User: The target is a PTS EIIA type-2 domain-containing protein from Rhizobiaceae. How does this 94-residue minibinder sit on it?

Target: MLVQDFLLAENVSVGLSSSSKQQLLRQISEKAGKTTSVSSHLIAKALSDREGLGSTGIGGGVALPHAAVDGLESVFCLVVLLAHPIDFEAVDDEPVDIVILLLTPASSRTEALNVLSCVARRFREGDAVRGLRAARTGDEVFAILTG

Starting design: MVEELREAAESLVARPDQESLDRMEKYLEKIKEGAKSPKALAHYQQYKQSFLLLAKLLEKYLEAKARGDEEMMAFVRFQIELTAFILRVFMEGN

The two are predicted to dock like this:
Amino acid sequence: MLVQDFLLAENVSVGLSSSSKQQLLRQISEKAGKTTSVSSHLIAKALSDREGLGSTGIGGGVALPHAAVDGLESVFCLVVLLAHPIDFEAVDDEPVDIVILLLTPASSRTEALNVLSCVARRFREGDAVRGLRAARTGDEVFAILTG
Amino acid sequence: MVEELREAAESLVARPDQESLDRMEKYLEKIKEGAKSPKALAHYQQYKQSFLLLAKLLEKYLEAKARGDEEMMAFVRFQIELTAFILRVFMEGN
């Protein structure tokens, strides 16, 4: 499984301004709701419930907010580079500027595992993260993630 | 020690309990003690980050279990499985 199997270039955003984790989760839920036609309130609730178990900030300025949601036929992925890093309560106490939202069909636990591992592998090495921070456009971000 | 950490993580997934987490911590500390290079330290940090999240998730699981909240137990158990799987991906890539 490769990132291009579930990420579309149109679902990459650069320069989003957010003041807090709560506002960011609301903003990405709204963007996902418009694209997937799943209720943005349902998405926001699912992401908030997951975040309540502990931050999805995985370190190195990267967060992976994720949830299984009803009404999806396939994985939805949204990548956002923030204009300024925000406090995400990440496990390494570093602020987050790279956000990868993953919504998975509630019917497929195996698909959720595969997609999350694919993203984790891509962000395991520092080269991708450094490239993303130098990118100025969504097309540049998409090319880095899919290259 | 990485193989022993993997086995302890599998035990935590199979049976979310403090004993499995304590074994993970033990092996993680041994990995830290043996990490002599920047690369080995970076690997240790990845494993430590996953371990810290698993510890928080186990706490939530045990709280749900103590109050008989089956729905929350199932929800948190799935998150434990996802987090342990990501840790395994890191171990296999290193």

Expert: Binder helix 4 lies across target R50, L53, H66 and the helix spanning R109 to R124. Binder helix 3 reaches target L53, V91 and R124. All structures and outcomes here are computed, and none comes from an experiment.

User: What does Q to E at position 79 do? Binder Q79 hydrogen-bonds to target R50 and H66 and touches target L53.

Expert: Predicted affinity rises, making this mutant the incumbent, the design to beat. E79 keeps the H66 bond and forms a salt bridge with R50, so complementary charge probably helps.

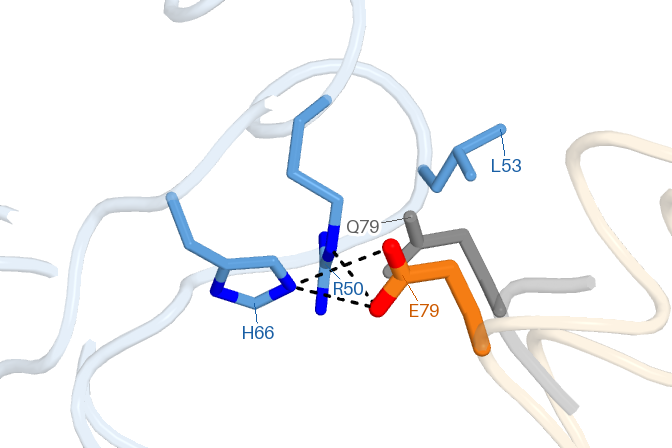
Q to E at position 79, with the old side chain gray, the new one orange, and target R50, L53 and H66 blue. Throughout, dashed lines are the polar contacts of just the one model drawn; some don't hold up in repeat predictions, and the text doesn't count them.

User: What about E to N at position 81 with F to Q at position 90? E81 pairs with target R109 and touches L113, while F90 rests against target R124.

Expert: This mutant is far less likely to bind, by the model. It cannot be placed reliably, so contacts cannot explain the loss or separate the mutations.

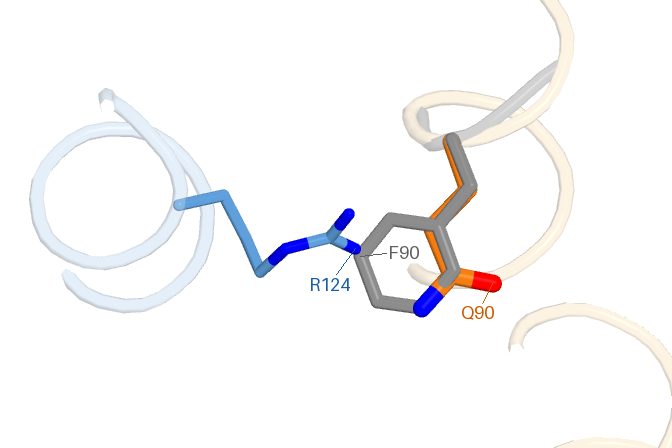
F to Q at position 90, overlaid on the incumbent's pose beside target R124.

User: And E to D at position 79, where the glutamate holds target R50 and H66?

Expert: Predicted affinity falls sharply. D79 keeps both polar links, but binder Q46 and L57 lose packing against target R124 and L53. The shorter side chain may shift the binder to reach its partners.

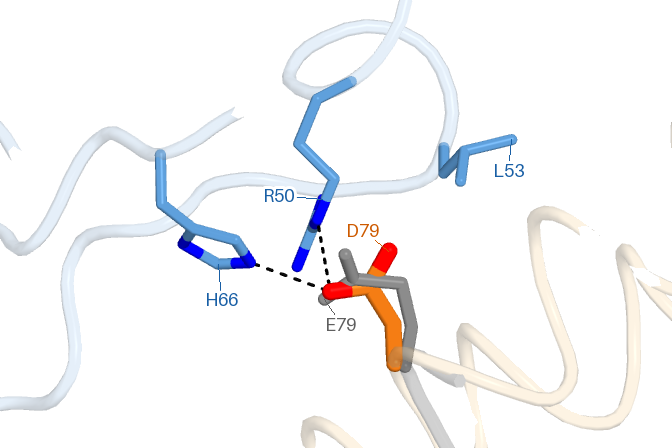
E to D at position 79, with target R50, L53 and H66.

User: Binder Q49, in helix 3, lies against target V91 and D92. What follows from Q to V at position 49?

Expert: The mutant outperforms the incumbent by a wide margin in silico and replaces it. V49 meets target I58 and G59, while binder L52 and L53 reach target V91. A compact nonpolar side chain seems to seat the helix better against these loops.

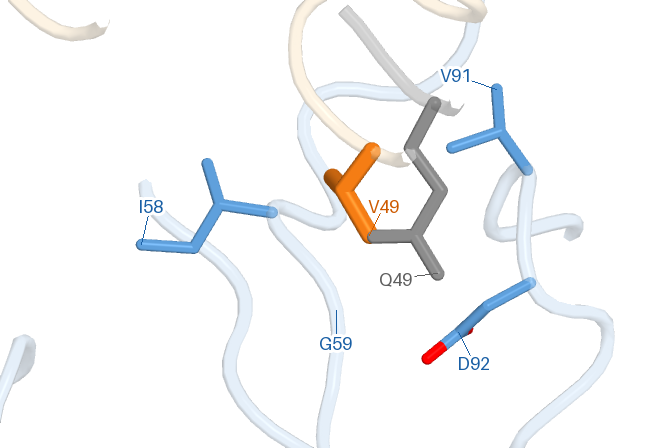
Q to V at position 49, with target I58, G59, V91 and D92.

User: With valine against target I58 and G59, how does V to L at position 49 fare?

Expert: It underperforms in silico. L49 touches target D92 instead, suggesting that leucine is too large for valine's niche.

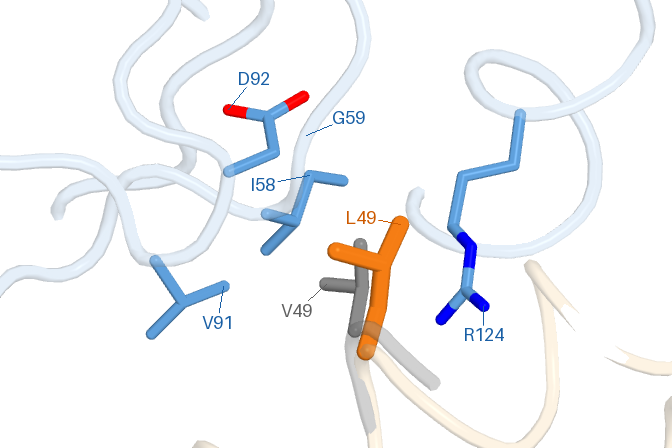
V to L at position 49, with target I58, G59, V91 and D92.

User: Binder A42, in helix 3, has no steady partner. What about A to H at position 42?

Expert: Predicted affinity rises, and H42 is carried forward. It hydrogen-bonds to the target's R124 backbone and touches E125, while binder Q46 gains a bond to the target's F123 backbone. These links probably secure this end of the helix.

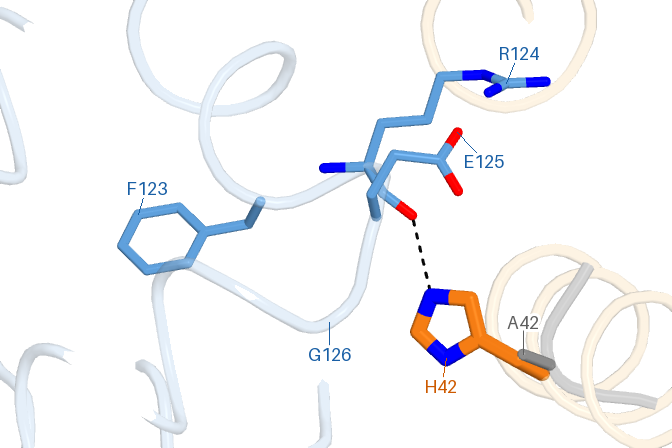
A to H at position 42, with target F123 through G126.

User: Consider L to F at position 52 with E to V at position 81. L52 touches target V91, and E81 contacts target R109 and L113.

Expert: Predicted affinity is essentially unchanged, so the incumbent stays. F52 still meets V91, while V81 loses the salt bridge and only grazes L113. The bridge may be dispensable, unless the mutations offset each other.

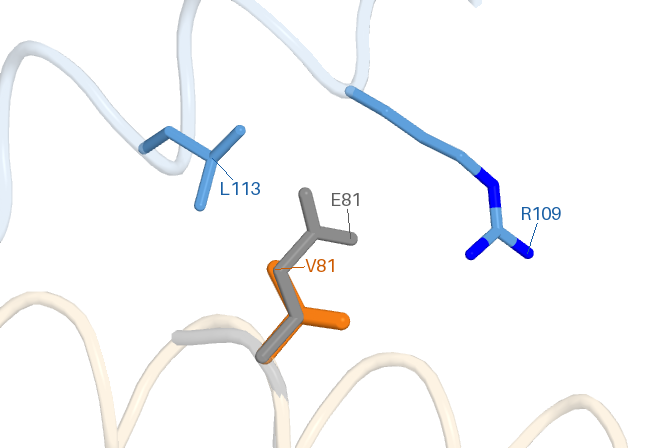
E to V at position 81, with target R109 and L113.

User: How about H to Y at position 42 with G to D at position 93? H42 engages target R124 and E125, and G93, in the binder's tail, brushes R124.

Expert: By the model, binding is less likely. Y42 bonds to the target backbone from R124 to G126, and D93 pairs with target R121, but binder Q46 loses its backbone bonds. That loss may outweigh the gains, though neither mutation is isolated.

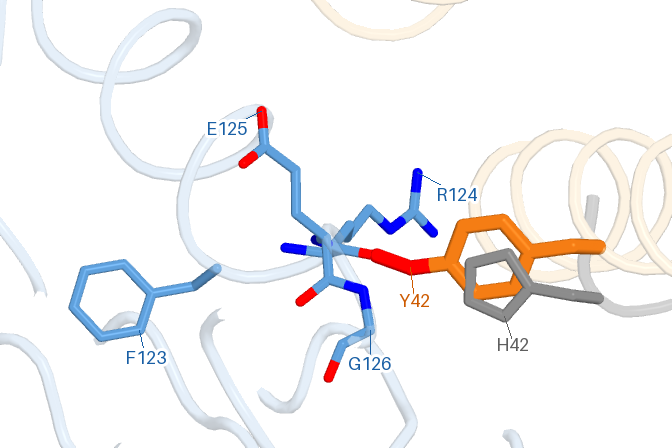
H to Y at position 42, with target F123 through G126.

User: What of E to L at position 79 with N to D at position 94? E79 links to target R50 and H66, while terminal N94 has no lasting contact.

Expert: The pair underperforms severely in silico. L79 touches target R50 and L53 but makes neither polar link. Losing those plausibly costs more than D94 gains from its salt bridge to target R124, although the effects cannot be separated.

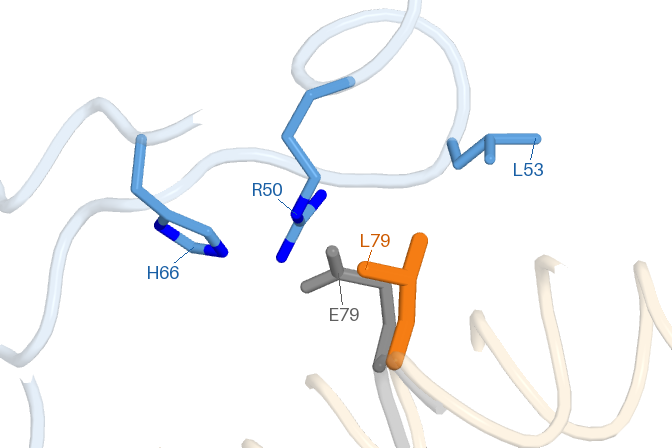
E to L at position 79, with target R50, L53 and H66.

User: Binder Q46 bonds to the backbone of target F123 and R124. What happens with Q to S at position 46?

Expert: Predicted affinity falls. S46 scarcely reaches R124 and is presumably too short for those bonds. A new hydrogen bond from binder S50 to R124 apparently cannot compensate.

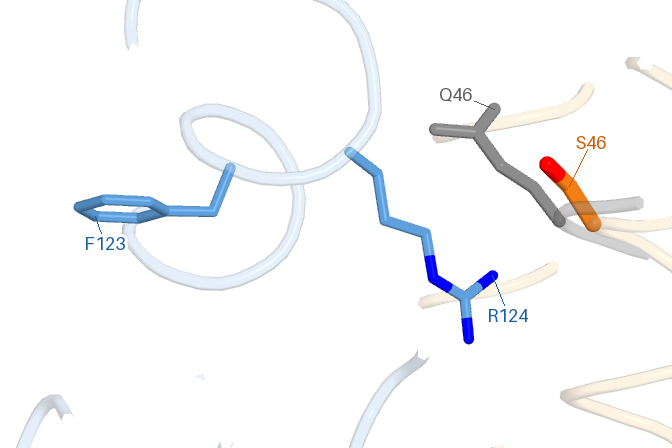
Q to S at position 46, with target F123 and R124.

User: And K to L at position 60, where the helix 3 lysine leans on target L53?

Expert: This mutant is less likely to bind, by the model. L60 touches the same leucine, and small contact shifts along helix 4 offer no clear explanation.

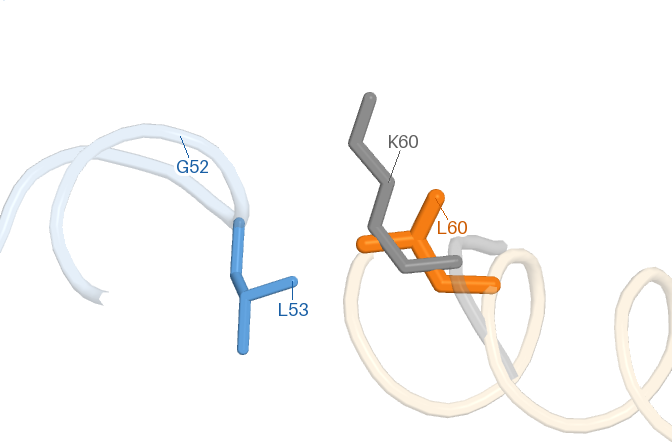
K to L at position 60, with target G52 and L53.

User: Binder F78, in helix 4, covers target R109 and A112. What does F to R at position 78 do?

Expert: It roughly ties in silico and is not kept. R78 sits near the like-charged R109, but new contacts elsewhere, including binder K56 with target V91, may offset any repulsion.

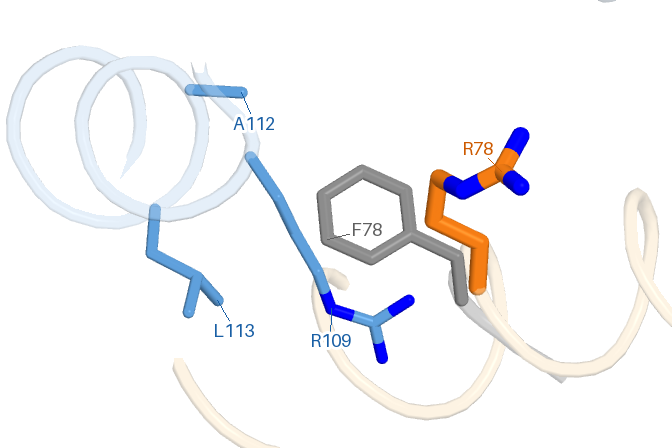
F to R at position 78, with target R109, A112 and L113.

User: Take H to K at position 42 with G to W at position 93. H42 holds target R124 and E125, while G93 skims R124.

Expert: Predicted affinity falls steeply. K42 loses the backbone bond and hardly meets target R124 and G126, while W93 rests on target E125. Binder Q46 also loses its bond to target F123. Either mutation could be disturbing this network.

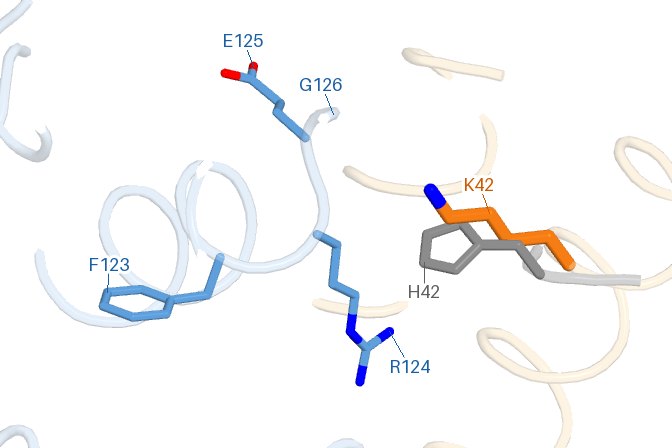
H to K at position 42, with target F123 through G126.

User: What about Q to D at position 46 with G to D at position 93? Q46 bonds to the target's F123 and R124 backbone, and G93 lightly touches R124.

Expert: The mutant underperforms in silico, despite salt bridges from D46 to target R124 and from D93 to target R121. Aspartate cannot donate glutamine's hydrogen bonds, which may matter more than charge, though D93 could contribute.

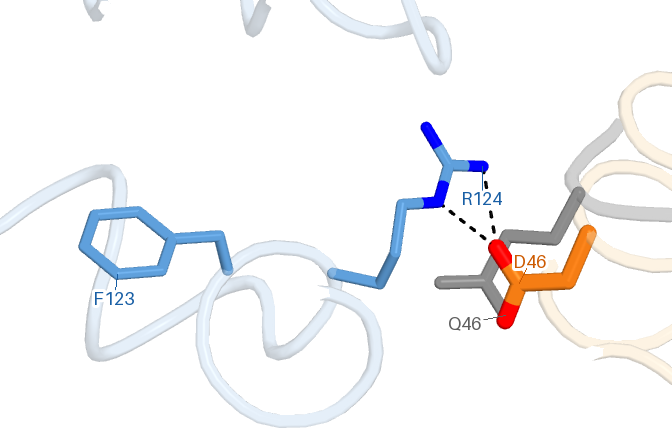
Q to D at position 46, with target F123 and R124.

User: And L to N at position 53 with F to Q at position 85? Binder L53 touches target V91, and binder F85 lies against target L113 and S117.

Expert: Binding becomes more likely, by the model, and both mutations are kept. N53 hydrogen-bonds to the target's G57 backbone and Q85 to S117, while the V91 and L113 contacts persist. Adding polar bonds without sacrificing packing probably helps, but neither mutation can take sole credit.

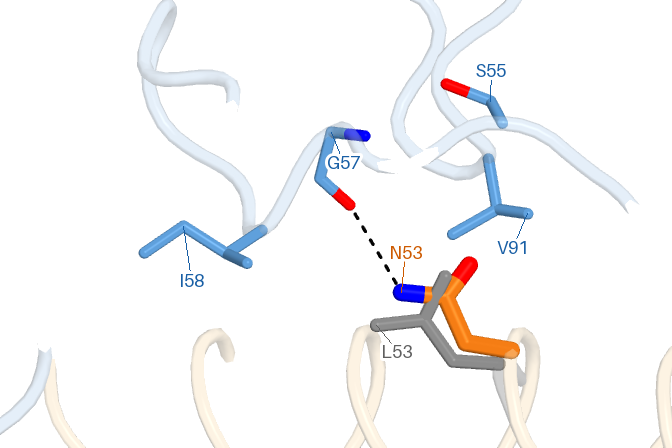
L to N at position 53, with target S55, G57, I58 and V91.

User: Which design ranks highest overall?

Expert: The one carrying H42, V49, N53, E79 and Q85. It far outperforms the start in silico, and its interface is predicted with confidence.

Its sequence: MVEELREAAESLVARPDQESLDRMEKYLEKIKEGAKSPKALHHYQQYKVSFLNLAKLLEKYLEAKARGDEEMMAFVRFEIELTAQILRVFMEGN

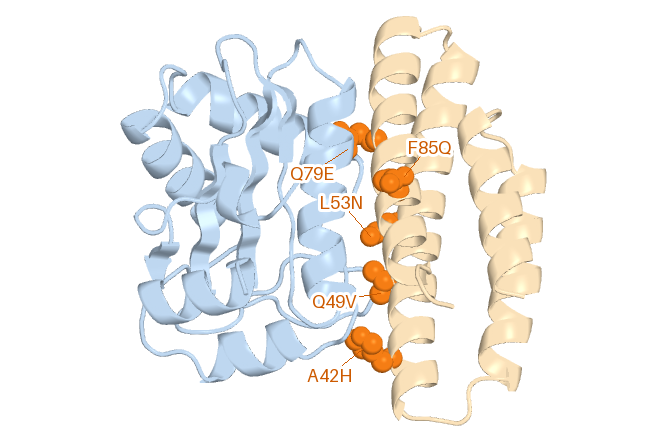
The whole complex, with the target pale blue, the binder pale orange, and side chains that differ from the start as orange spheres.

User: What does this target want from a binder?

Expert: The predictions favor glutamate at binder position 79, with the charge and reach for target R50 and H66, and compact valine at 49 against target I58 and G59. They also favor hydrogen-bond donors that fit the target backbone around R124, namely histidine at 42 and glutamine at 46. Binder N53 and Q85 are preferred as a pair, and lysine is preferred to leucine at 60.

Binder positions 52 and 78 appear more tolerant. The predictions argue against shortening 79 or 46, enlarging 49, or placing amides at 81 and 90 together. Salt bridges from the binder's tail do not rescue predicted affinity in mutants that also replace H42, Q46 or E79.